The target was the DUF655 domain-containing protein from Burkholderiales.

Target sequence (residues cited without a prefix): MFCHTALALDINQANEAELDSIKGMGPALSAKVLKARSLGAFKDWSDLMQRVSGIRQNKAQQLSEQGLTVNGQTFATKP

Starting antibody Fv (heavy chain H: and light chain L:, each numbered sequentially): VH: QVQLVQSGAEVKKPGSSVKVSCKASGGSFSTHPTHWVRQAPGQGLEWMGEILPILGHWDYNQRFKGRVTITADESTSTAYMELSSLRSEDTAVYYCARAFQEESAFWFDIWGQGTLVTVSS VL: DIVMTQTPLSLSVTPGQPASISCRSSQSLQYEENKSELHWYLQKPGQSPQLLIYEVSNRASGVPDRFSGSGSGTDFTLKISRVEAEDVGVYYCMQFFDDPGTFGQGTKLEIK

Predicted starting complex, target first:
């Protein structure tokens, strides 16, 4: 068995409690995420950011640094 | 080709509310956020908030302290911005704008013609 | 909120001469190694704003090549190599790197 991202949390798989545990992901933002996801899984970070108001580049960087992924992908890495 | 047509000018008294409409034509209304930006006379641009019609998700600039409500009607391809408890400093031209996104950045590629709201004390 | 500071606030230019407008942000707008979330809009007299430059240096469709943008991090510049009468209006830089989106104060370009 290959163990490769056990600590990562994917936006398409996370439950409400897991989302709420991420710093910068409060109940209002997690609710938007879950509602948007119910209408279709997020394809990538661009799709997440387009469909969830309140997630812009700064927030996306912060969430990704805490291990949040979209379909296993981190947000664009920066120096 | 997308166009945004806004409702006409309004004159309001302090303490009242105004609701400005923004009708999209040419498709893509439900899947693209509509944003609201205002401009006081002789002043710059101020972002007010946004809505993504297909989800009904909306948000607003906290400086308005909950005075802003943004809604959409998909059946008419129309977004609405309501500003309550009007003050004289709310006198401005109110624009709607469509956001276009490429990868992880976005900008306002289509703007409505603007709606003058005058709040006379 | 990210504060966007434009200089100058007003600019009077002889036709055919260059113009330069500075925009400084209160924090970095860089989200990727060579990408910053900074856009420029032009509002001609009596009109709605229109997109001029997106992501620092990319001209919007129909924008003449005499307009160019540059910069990174917190410092950005819009240049017009040869000002023409049709360039009159107010220029705004804008960020949506973080909520809320914010604009610079605007730079009014006039013809001398």
């Amino acid at each position: 068995m290959f163990c490769h991202t056990a600590l990562a949390l994917d936006i398409n798989q996370a439950n409400e409690a897991e989302l709420d545990s991420i710093k910068g992901m409060g109940p209002a933002l997690s609710a938007k995420v879950l509602k948007a996801r119910s209408l279709g899984a997020f394809k990538d970070w661009s799709d997440l950011m387009q469909r969830v108001s309140g997630i812009r580049q700064n927030k996306a960087q912060q969430l990704s640094e805490q291990g949040l992924t979209v379909n296993g992908q981190t947000f664009a890495t920066k120096p | 080709q997308v166009q945004l047509v806004q409702s006409g000018a309004e004159v309001k008294k302090p303490g009242s509310s105004v609701k400005v409409s923004c009708k999209a034509s040419g498709g893509s209304f439900s899947t693209h956020p509509t944003h609201w930006v205002r401009q006081a006379p002789g002043q710059g641009l101020e972002w007010m908030g946004e809505i993504l019609p297909i989800l009904g998700h909306w948000d607003y600039n906290q400086r308005f302290k909950g005075r802003v409500t943004i809604t959409a009607d998909e059946s008419t391809s129309t977004a609405y911005m309501e500003l309550s408890s009007l003050r004289s400093e709310d006198t401005a031209v109110y624009y709607c704008a469509r956001a276009f996104q490429e990868e992880s950045a976005f900008w306002f590629d289509i703007w409505g013609q603007g709606t003058l709201v005058t709040v006379s004390s | 909120d990210i504060v966007m500071t434009q200089t100058p606030l007003s600019l009077s230019v002889t036709p055919g001469q260059p113009a330069s407008i500075s925009c400084r942000s209160s924090q970095s707008l860089q989200y990727e190694e060579n990408k910053s979330e900074l856009h420029w809009y032009l509002q001609k007299p009596g009109q709605s704003p229109q997109l001029l430059i997106y992501e620092v240096s990319n001209r919007a469709s129909g924008v003449p090549d005499r307009f160019s943008g540059s910069g990174s991090g917190t410092d950005f510049t819009l240049k017009i190599s040869r000002v023409e009468a049709e360039d009159v209006g107010v220029y705004y830089c804008m960020q949506f790197f973080d909520d809320p989106g914010t604009f610079g104060q605007g730079t009014k370009l006039e013809i001398k």

All structures and outcomes below were computed predictions, not laboratory measurements.

## Round 1: H:E50Q

In the starting design, which served as the first template, H:E50 in CDR-H2 lay against S53 and formed a salt bridge with R56. Its replacement with glutamine lowered predicted affinity. The variant could not be placed reliably on the target, but glutamine is close to glutamate in size, so the lost charge was the likely cause.

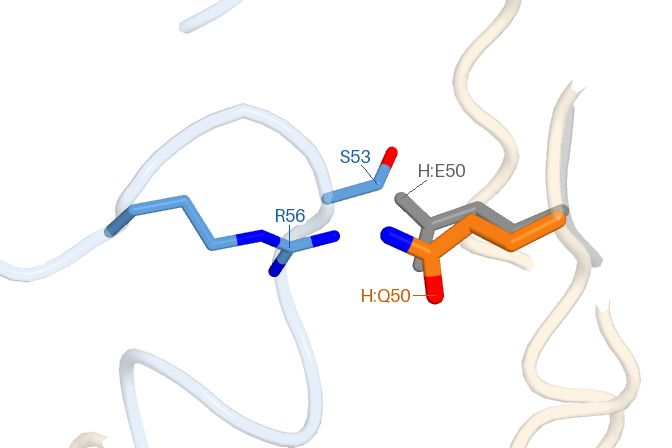
H:E50Q overlaid on the template's pose near S53 and R56, with the old side chain in gray, the new one in orange and target residues in blue. Only one of the repeated predictions is pictured each time, with dashes for its possible hydrogen bonds; the text follows the consensus of the predictions, so the two can differ.

## Round 2: L:E37Y

L:E37 in CDR-L1, which touched Q57 and hydrogen-bonded to it, became tyrosine. The modelled interaction got much weaker. No dependable structure emerged, though the ring may have been too large to preserve that bond.

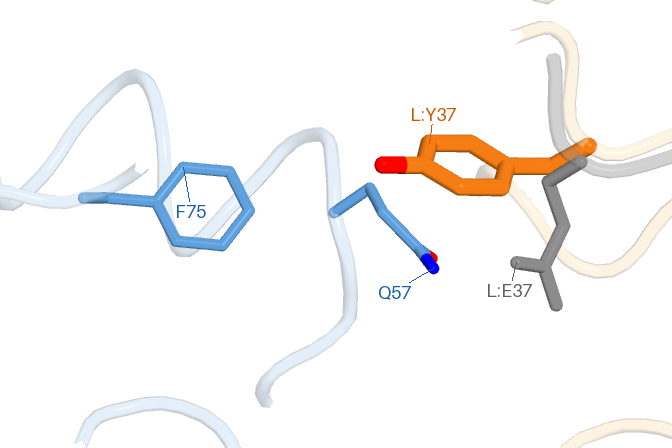
L:E37Y overlaid on the template's pose, with target Q57 and F75.

## Round 3: H:E50Y and H:A105H

Tyrosine replaced H:E50, the partner of S53 and R56, and histidine replaced H:A105 in CDR-H3, which only grazed Q57. The pair was predicted to bind far worse. The binding geometry was uncertain, and although losing the salt bridge plausibly contributed, the two effects could not be separated.

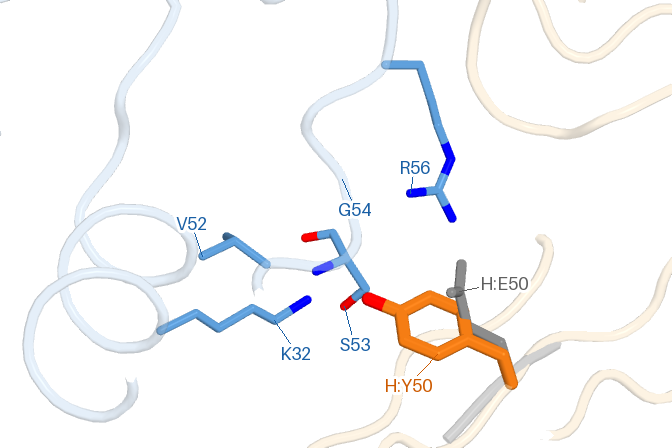
H:E50Y overlaid on the template's pose, with target K32, V52, S53, G54 and R56.

## Round 4: H:S104L

H:S104 in CDR-H3 contacted M49 and F75, and its backbone hydrogen-bonded to Q57. With leucine here, predicted affinity was much higher, and the variant became the template.

Leucine kept the backbone bond and the F75 contact, and rested against W45 and S46 in place of M49. Its larger nonpolar side chain probably covered this partly aromatic patch better. Elsewhere, a salt bridge between L:D99 and R56 was lost.

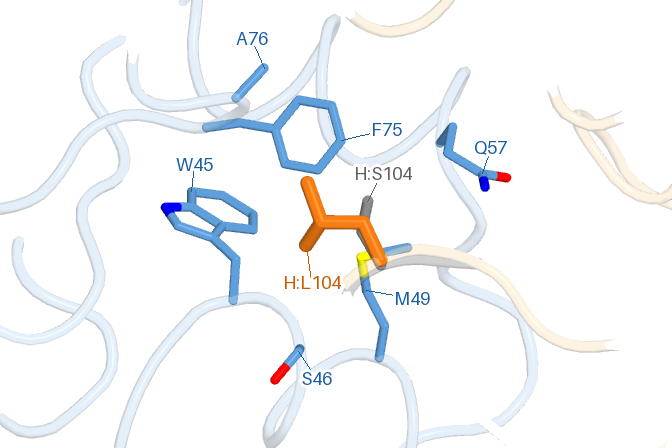
H:S104L with target W45, S46, M49, Q57, F75 and A76.

## Round 5: H:E50H

H:E50, which paired with R56 beside S53, was changed to histidine. This was predicted to weaken binding greatly. No reliable complex was obtained, but histidine, like glutamine and tyrosine, lacks the negative charge that R56 appeared to favor at this position.

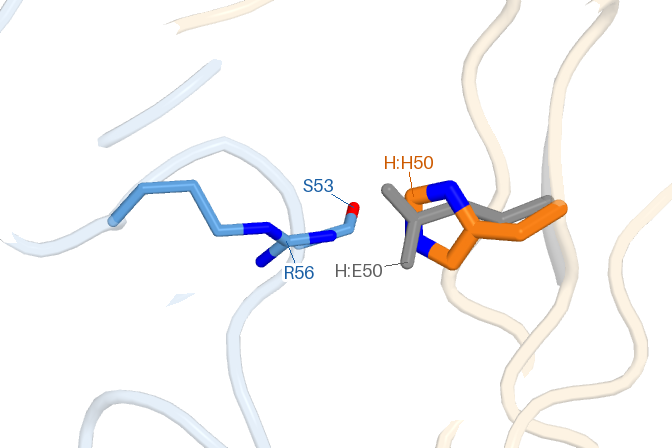
H:E50H overlaid on the template's pose, with target S53 and R56.

## Round 6: L:Y31T

Threonine replaced L:Y31, a CDR-L1 residue that leaned on Q57. Predicted affinity was far lower. Threonine still touched Q57, as H:L104 now did, and the L:D99 salt bridge returned, while H:F106 lost contact with R56. A short, branched side chain probably could not stand in for the broad face of the ring.

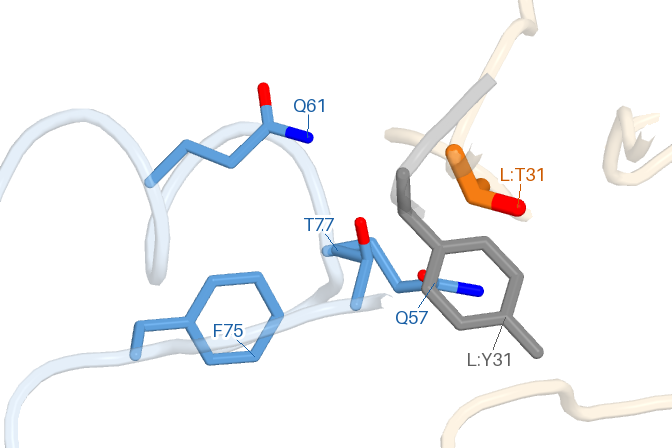
L:Y31T with target Q57, Q61, F75 and T77.

## Round 7: L:Y31Q

The same tyrosine beside Q57 was next exchanged for glutamine. The variant was predicted to bind much worse than the template.

Glutamine hydrogen-bonded to Q57 and also reached F75 and T77, while H:L104 gained contact with Q57 and L:D99 bridged to R56. However, packing was lost between L:E32 and A76, L:E37 and Q57, and L:F97 and Q61. Both replacements at L:Y31 suggested that the ring helped seat the surrounding loops in a way that smaller polar residues could not.

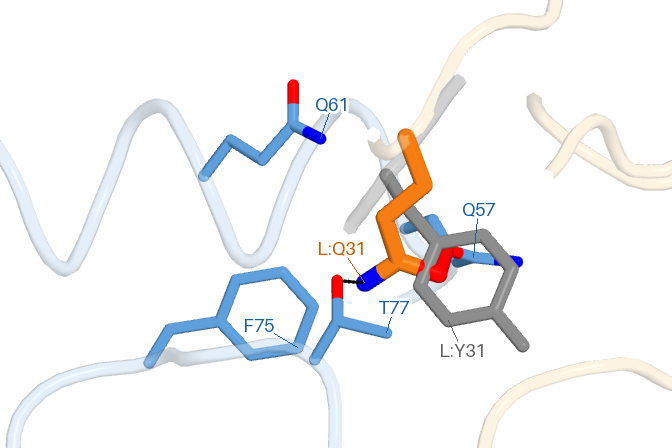
L:Y31Q with target Q57, Q61, F75 and T77.

## Round 8: L:F96L

L:F96 in CDR-L3, which lay against R56, became leucine. Predicted affinity was essentially unchanged, and the template was kept.

Leucine only brushed R56 and Q57, and H:F106 shifted from R56 to M49 and Q50. The contact of H:E50 with S53 and the salt bridge from H:D59 to K32 disappeared. Either these changes offset one another or the ring contributed little.

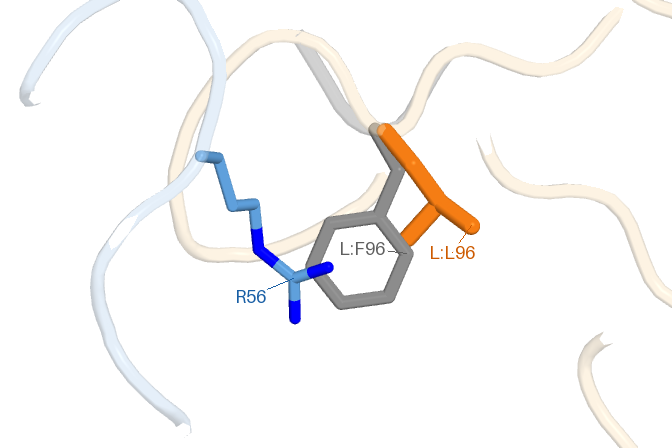
L:F96L with target R56.

## Round 9: H:L104Q

Glutamine replaced H:L104, which sat against W45, S46 and F75. The modelled interaction got weaker. Glutamine retained the backbone bond to Q57 and touched S46, M49 and F75, but not W45. Its polar amide was probably a poorer match for this largely nonpolar surface.

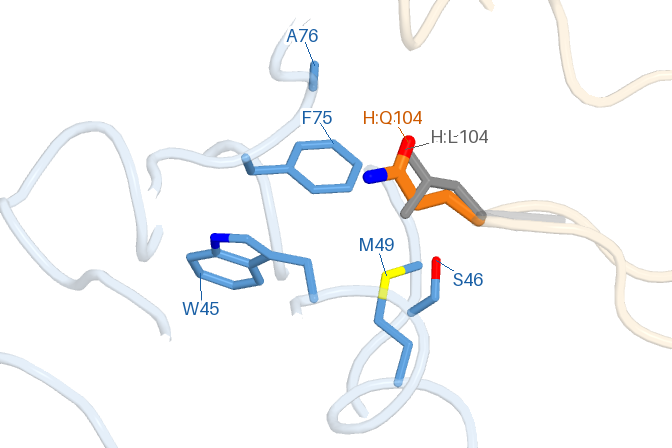
H:L104Q with target W45, S46, M49, F75 and A76.

## Round 10: H:I54V and L:D98Y

Valine replaced H:I54 in CDR-H2, which had no consistent target contact, and tyrosine replaced L:D98 in CDR-L3, which touched and hydrogen-bonded to N58. Together they were predicted to weaken binding sharply. The variant's placement was uncertain. Disruption at N58 was a plausible cause, but neither replacement was tested alone.

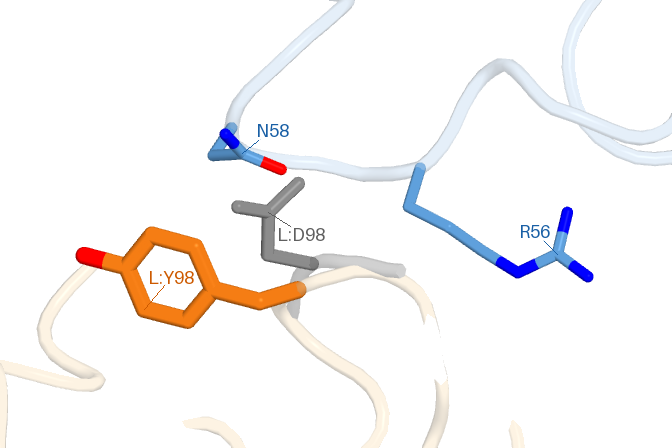
L:D98Y with target R56 and N58.

## Round 11: H:L104F

H:L104, in contact with W45, S46 and F75, was changed to phenylalanine. Predicted affinity was lower. The ring kept those contacts and the backbone bond to Q57, and added M49, so lost contacts did not explain the result. Leucine's branched shape may simply have fitted better than a larger, flat ring.

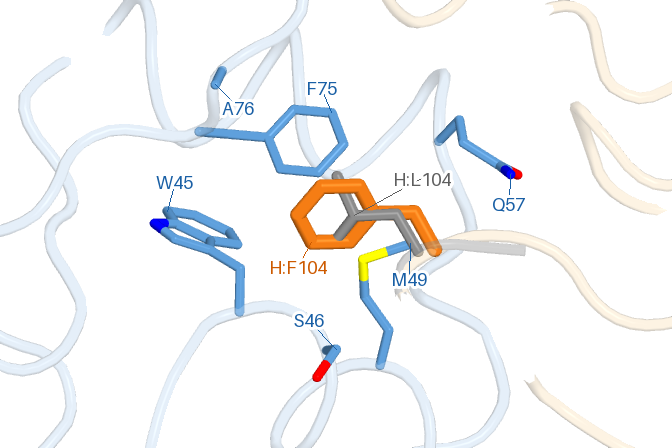
H:L104F with target W45, S46, M49, Q57, F75 and A76.

## Round 12: H:L55F and L:F97L

H:L55 in CDR-H2, which touched A36, L39 and R51 and bonded to K35 through its backbone, became phenylalanine. L:F97 in CDR-L3, which touched Q57, N58 and Q61 and formed main-chain hydrogen bonds with Q57 and N58, became leucine. The variant was predicted to bind far worse.

H:F55 preserved the old contacts, whereas L:L97 lost Q61 and the main-chain bond to Q57. Also lost were the H:D59 salt bridge to K32, the packing of L:E37 against Q57 and the L:D98 hydrogen bond to N58. This pattern pointed toward the light-chain replacement without isolating it.

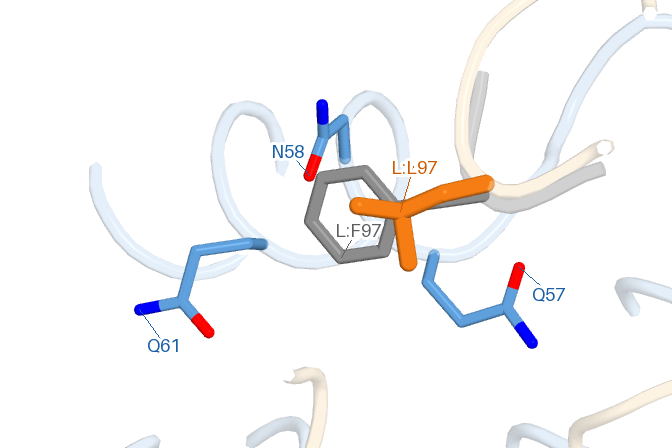
L:F97L with target Q57, N58 and Q61.

## Round 13: L:D99F

Phenylalanine replaced L:D99 in CDR-L3, which in the template made only glancing contact with G54 and R56. The modelled interaction stayed about the same, and the replacement was not carried forward. The ring merely skimmed S53, G54 and R56, suggesting that neither side chain contributed much.

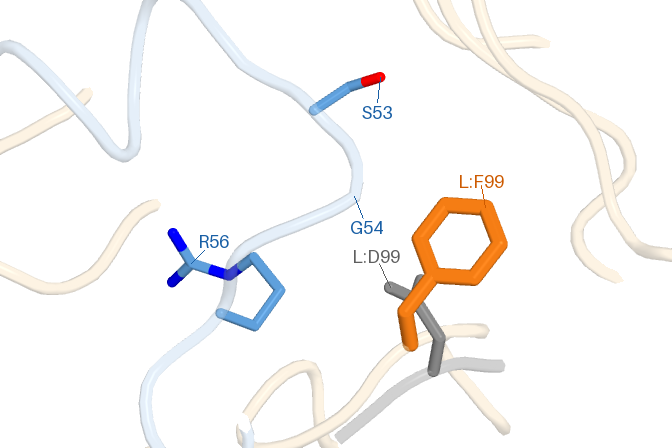
L:D99F with target S53, G54 and R56.

## Round 14: L:F96R

L:F96, resting against R56, was exchanged for arginine. This was predicted to weaken binding. The new positive charge sat close to that of R56, and repulsion would explain why arginine was costly where leucine had been tolerated. H:F106 again moved from R56 to M49 and Q50, and H:Q101 settled against S46.

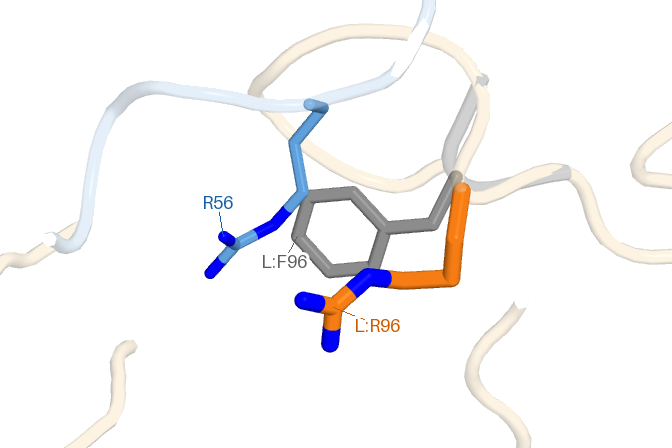
L:F96R with target R56.

## Round 15: H:L104N and L:E32G

Asparagine replaced H:L104 at the patch formed by W45, S46 and F75, and glycine replaced L:E32 in CDR-L1, which touched A76. Predicted affinity was lower for the pair.

Asparagine hydrogen-bonded to S46, touched M49 and F75 and kept the backbone bond to Q57, but lost W45. Glycine only grazed T77. H:F106 moved from R56 to Q50, L:F97 lost Q61, and the L:D99 salt bridge returned. A penalty for polarity at H:104 would agree with round 9, although the glycine may also have mattered.

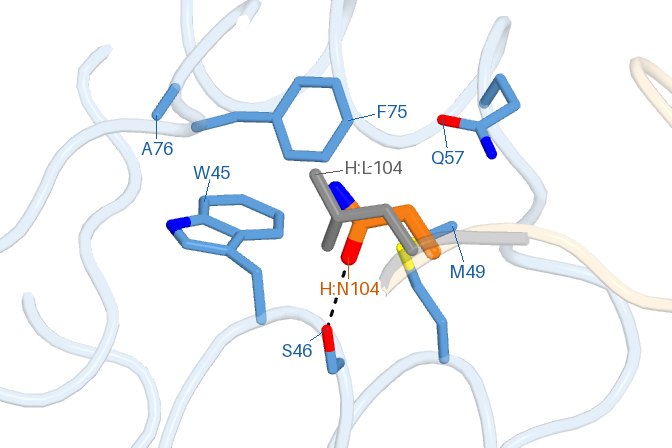
H:L104N with target W45, S46, M49, Q57, F75 and A76.

## Round 16: H:H57T

H:H57 in CDR-H2, which contacted K32 and K35 and hydrogen-bonded to the backbone of R51, became threonine. The modelled interaction got much stronger, and this variant, still carrying H:S104L, became the template.

Threonine kept only the K32 contact, so the contacts alone did not account for the gain. A smaller side chain may have fitted more easily among these long, basic residues.

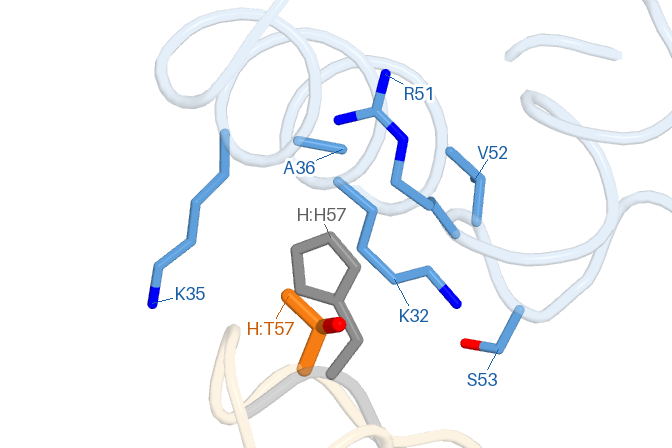
H:H57T with target K32, K35, A36, R51, V52 and S53.

## Round 17: H:P33F and L:G101L

Phenylalanine replaced H:P33 in CDR-H1, which scarcely reached Q50, and leucine replaced L:G101 in CDR-L3, which had no stable target contact. The variant was predicted to bind better, and both replacements were kept.

H:F33 lay against Q50 and S53, and L:L101 against R56. H:E50 gained a hydrogen bond to the G54 backbone, and H:F106 moved from R56 to M49 and Q50, while H:Q101 and the H:E103 backbone each lost a hydrogen bond to S46. The larger side chains probably filled unused space at the interface, though their separate contributions were unknown.

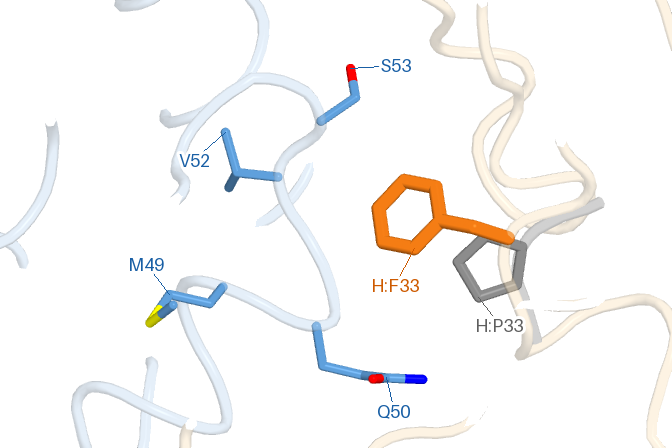
H:P33F with target M49, Q50, V52 and S53.

## The best design and what the predictions favored

The best design combined H:P33F, H:H57T, H:S104L and L:G101L. Its interface was modelled with confidence, and its predicted affinity was far higher than that of the starting design.

Final sequence: VH: QVQLVQSGAEVKKPGSSVKVSCKASGGSFSTHFTHWVRQAPGQGLEWMGEILPILGTWDYNQRFKGRVTITADESTSTAYMELSSLRSEDTAVYYCARAFQEELAFWFDIWGQGTLVTVSS VL: DIVMTQTPLSLSVTPGQPASISCRSSQSLQYEENKSELHWYLQKPGQSPQLLIYEVSNRASGVPDRFSGSGSGTDFTLKISRVEAEDVGVYYCMQFFDDPLTFGQGTKLEIK

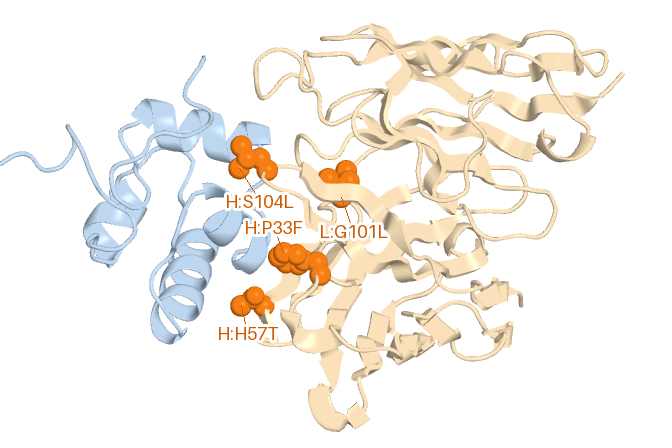
The final complex, with the target in pale blue, the binder in pale orange and side chains that differ from the start as orange spheres.

Around target R56, the predictions favored a negative charge at H:50 with nonpolar side chains nearby. Phenylalanine or leucine served at L:96, and phenylalanine at H:33 with leucine at L:101 helped as a pair. Not every acidic residue mattered equally, since L:D99 could be replaced with little effect in the template where it was tested.

For the patch formed by W45, S46 and F75, leucine at H:104 was preferred to serine, glutamine or phenylalanine. Beside K32, the compact threonine at H:57 was strongly preferred to histidine. Along Q57 and N58, the predictions favored keeping the aromatic L:Y31 and the hydrogen-bonding L:E37, and probably also L:F97 and L:D98, which were changed only alongside other residues.

The changes to avoid were removing the charge at H:50, placing a positive charge at L:96, putting a bulky ring at L:37 and trading the ring of L:Y31 for a smaller polar side chain. Suitable shape and charge appeared to matter more to predicted affinity than additional contacts did.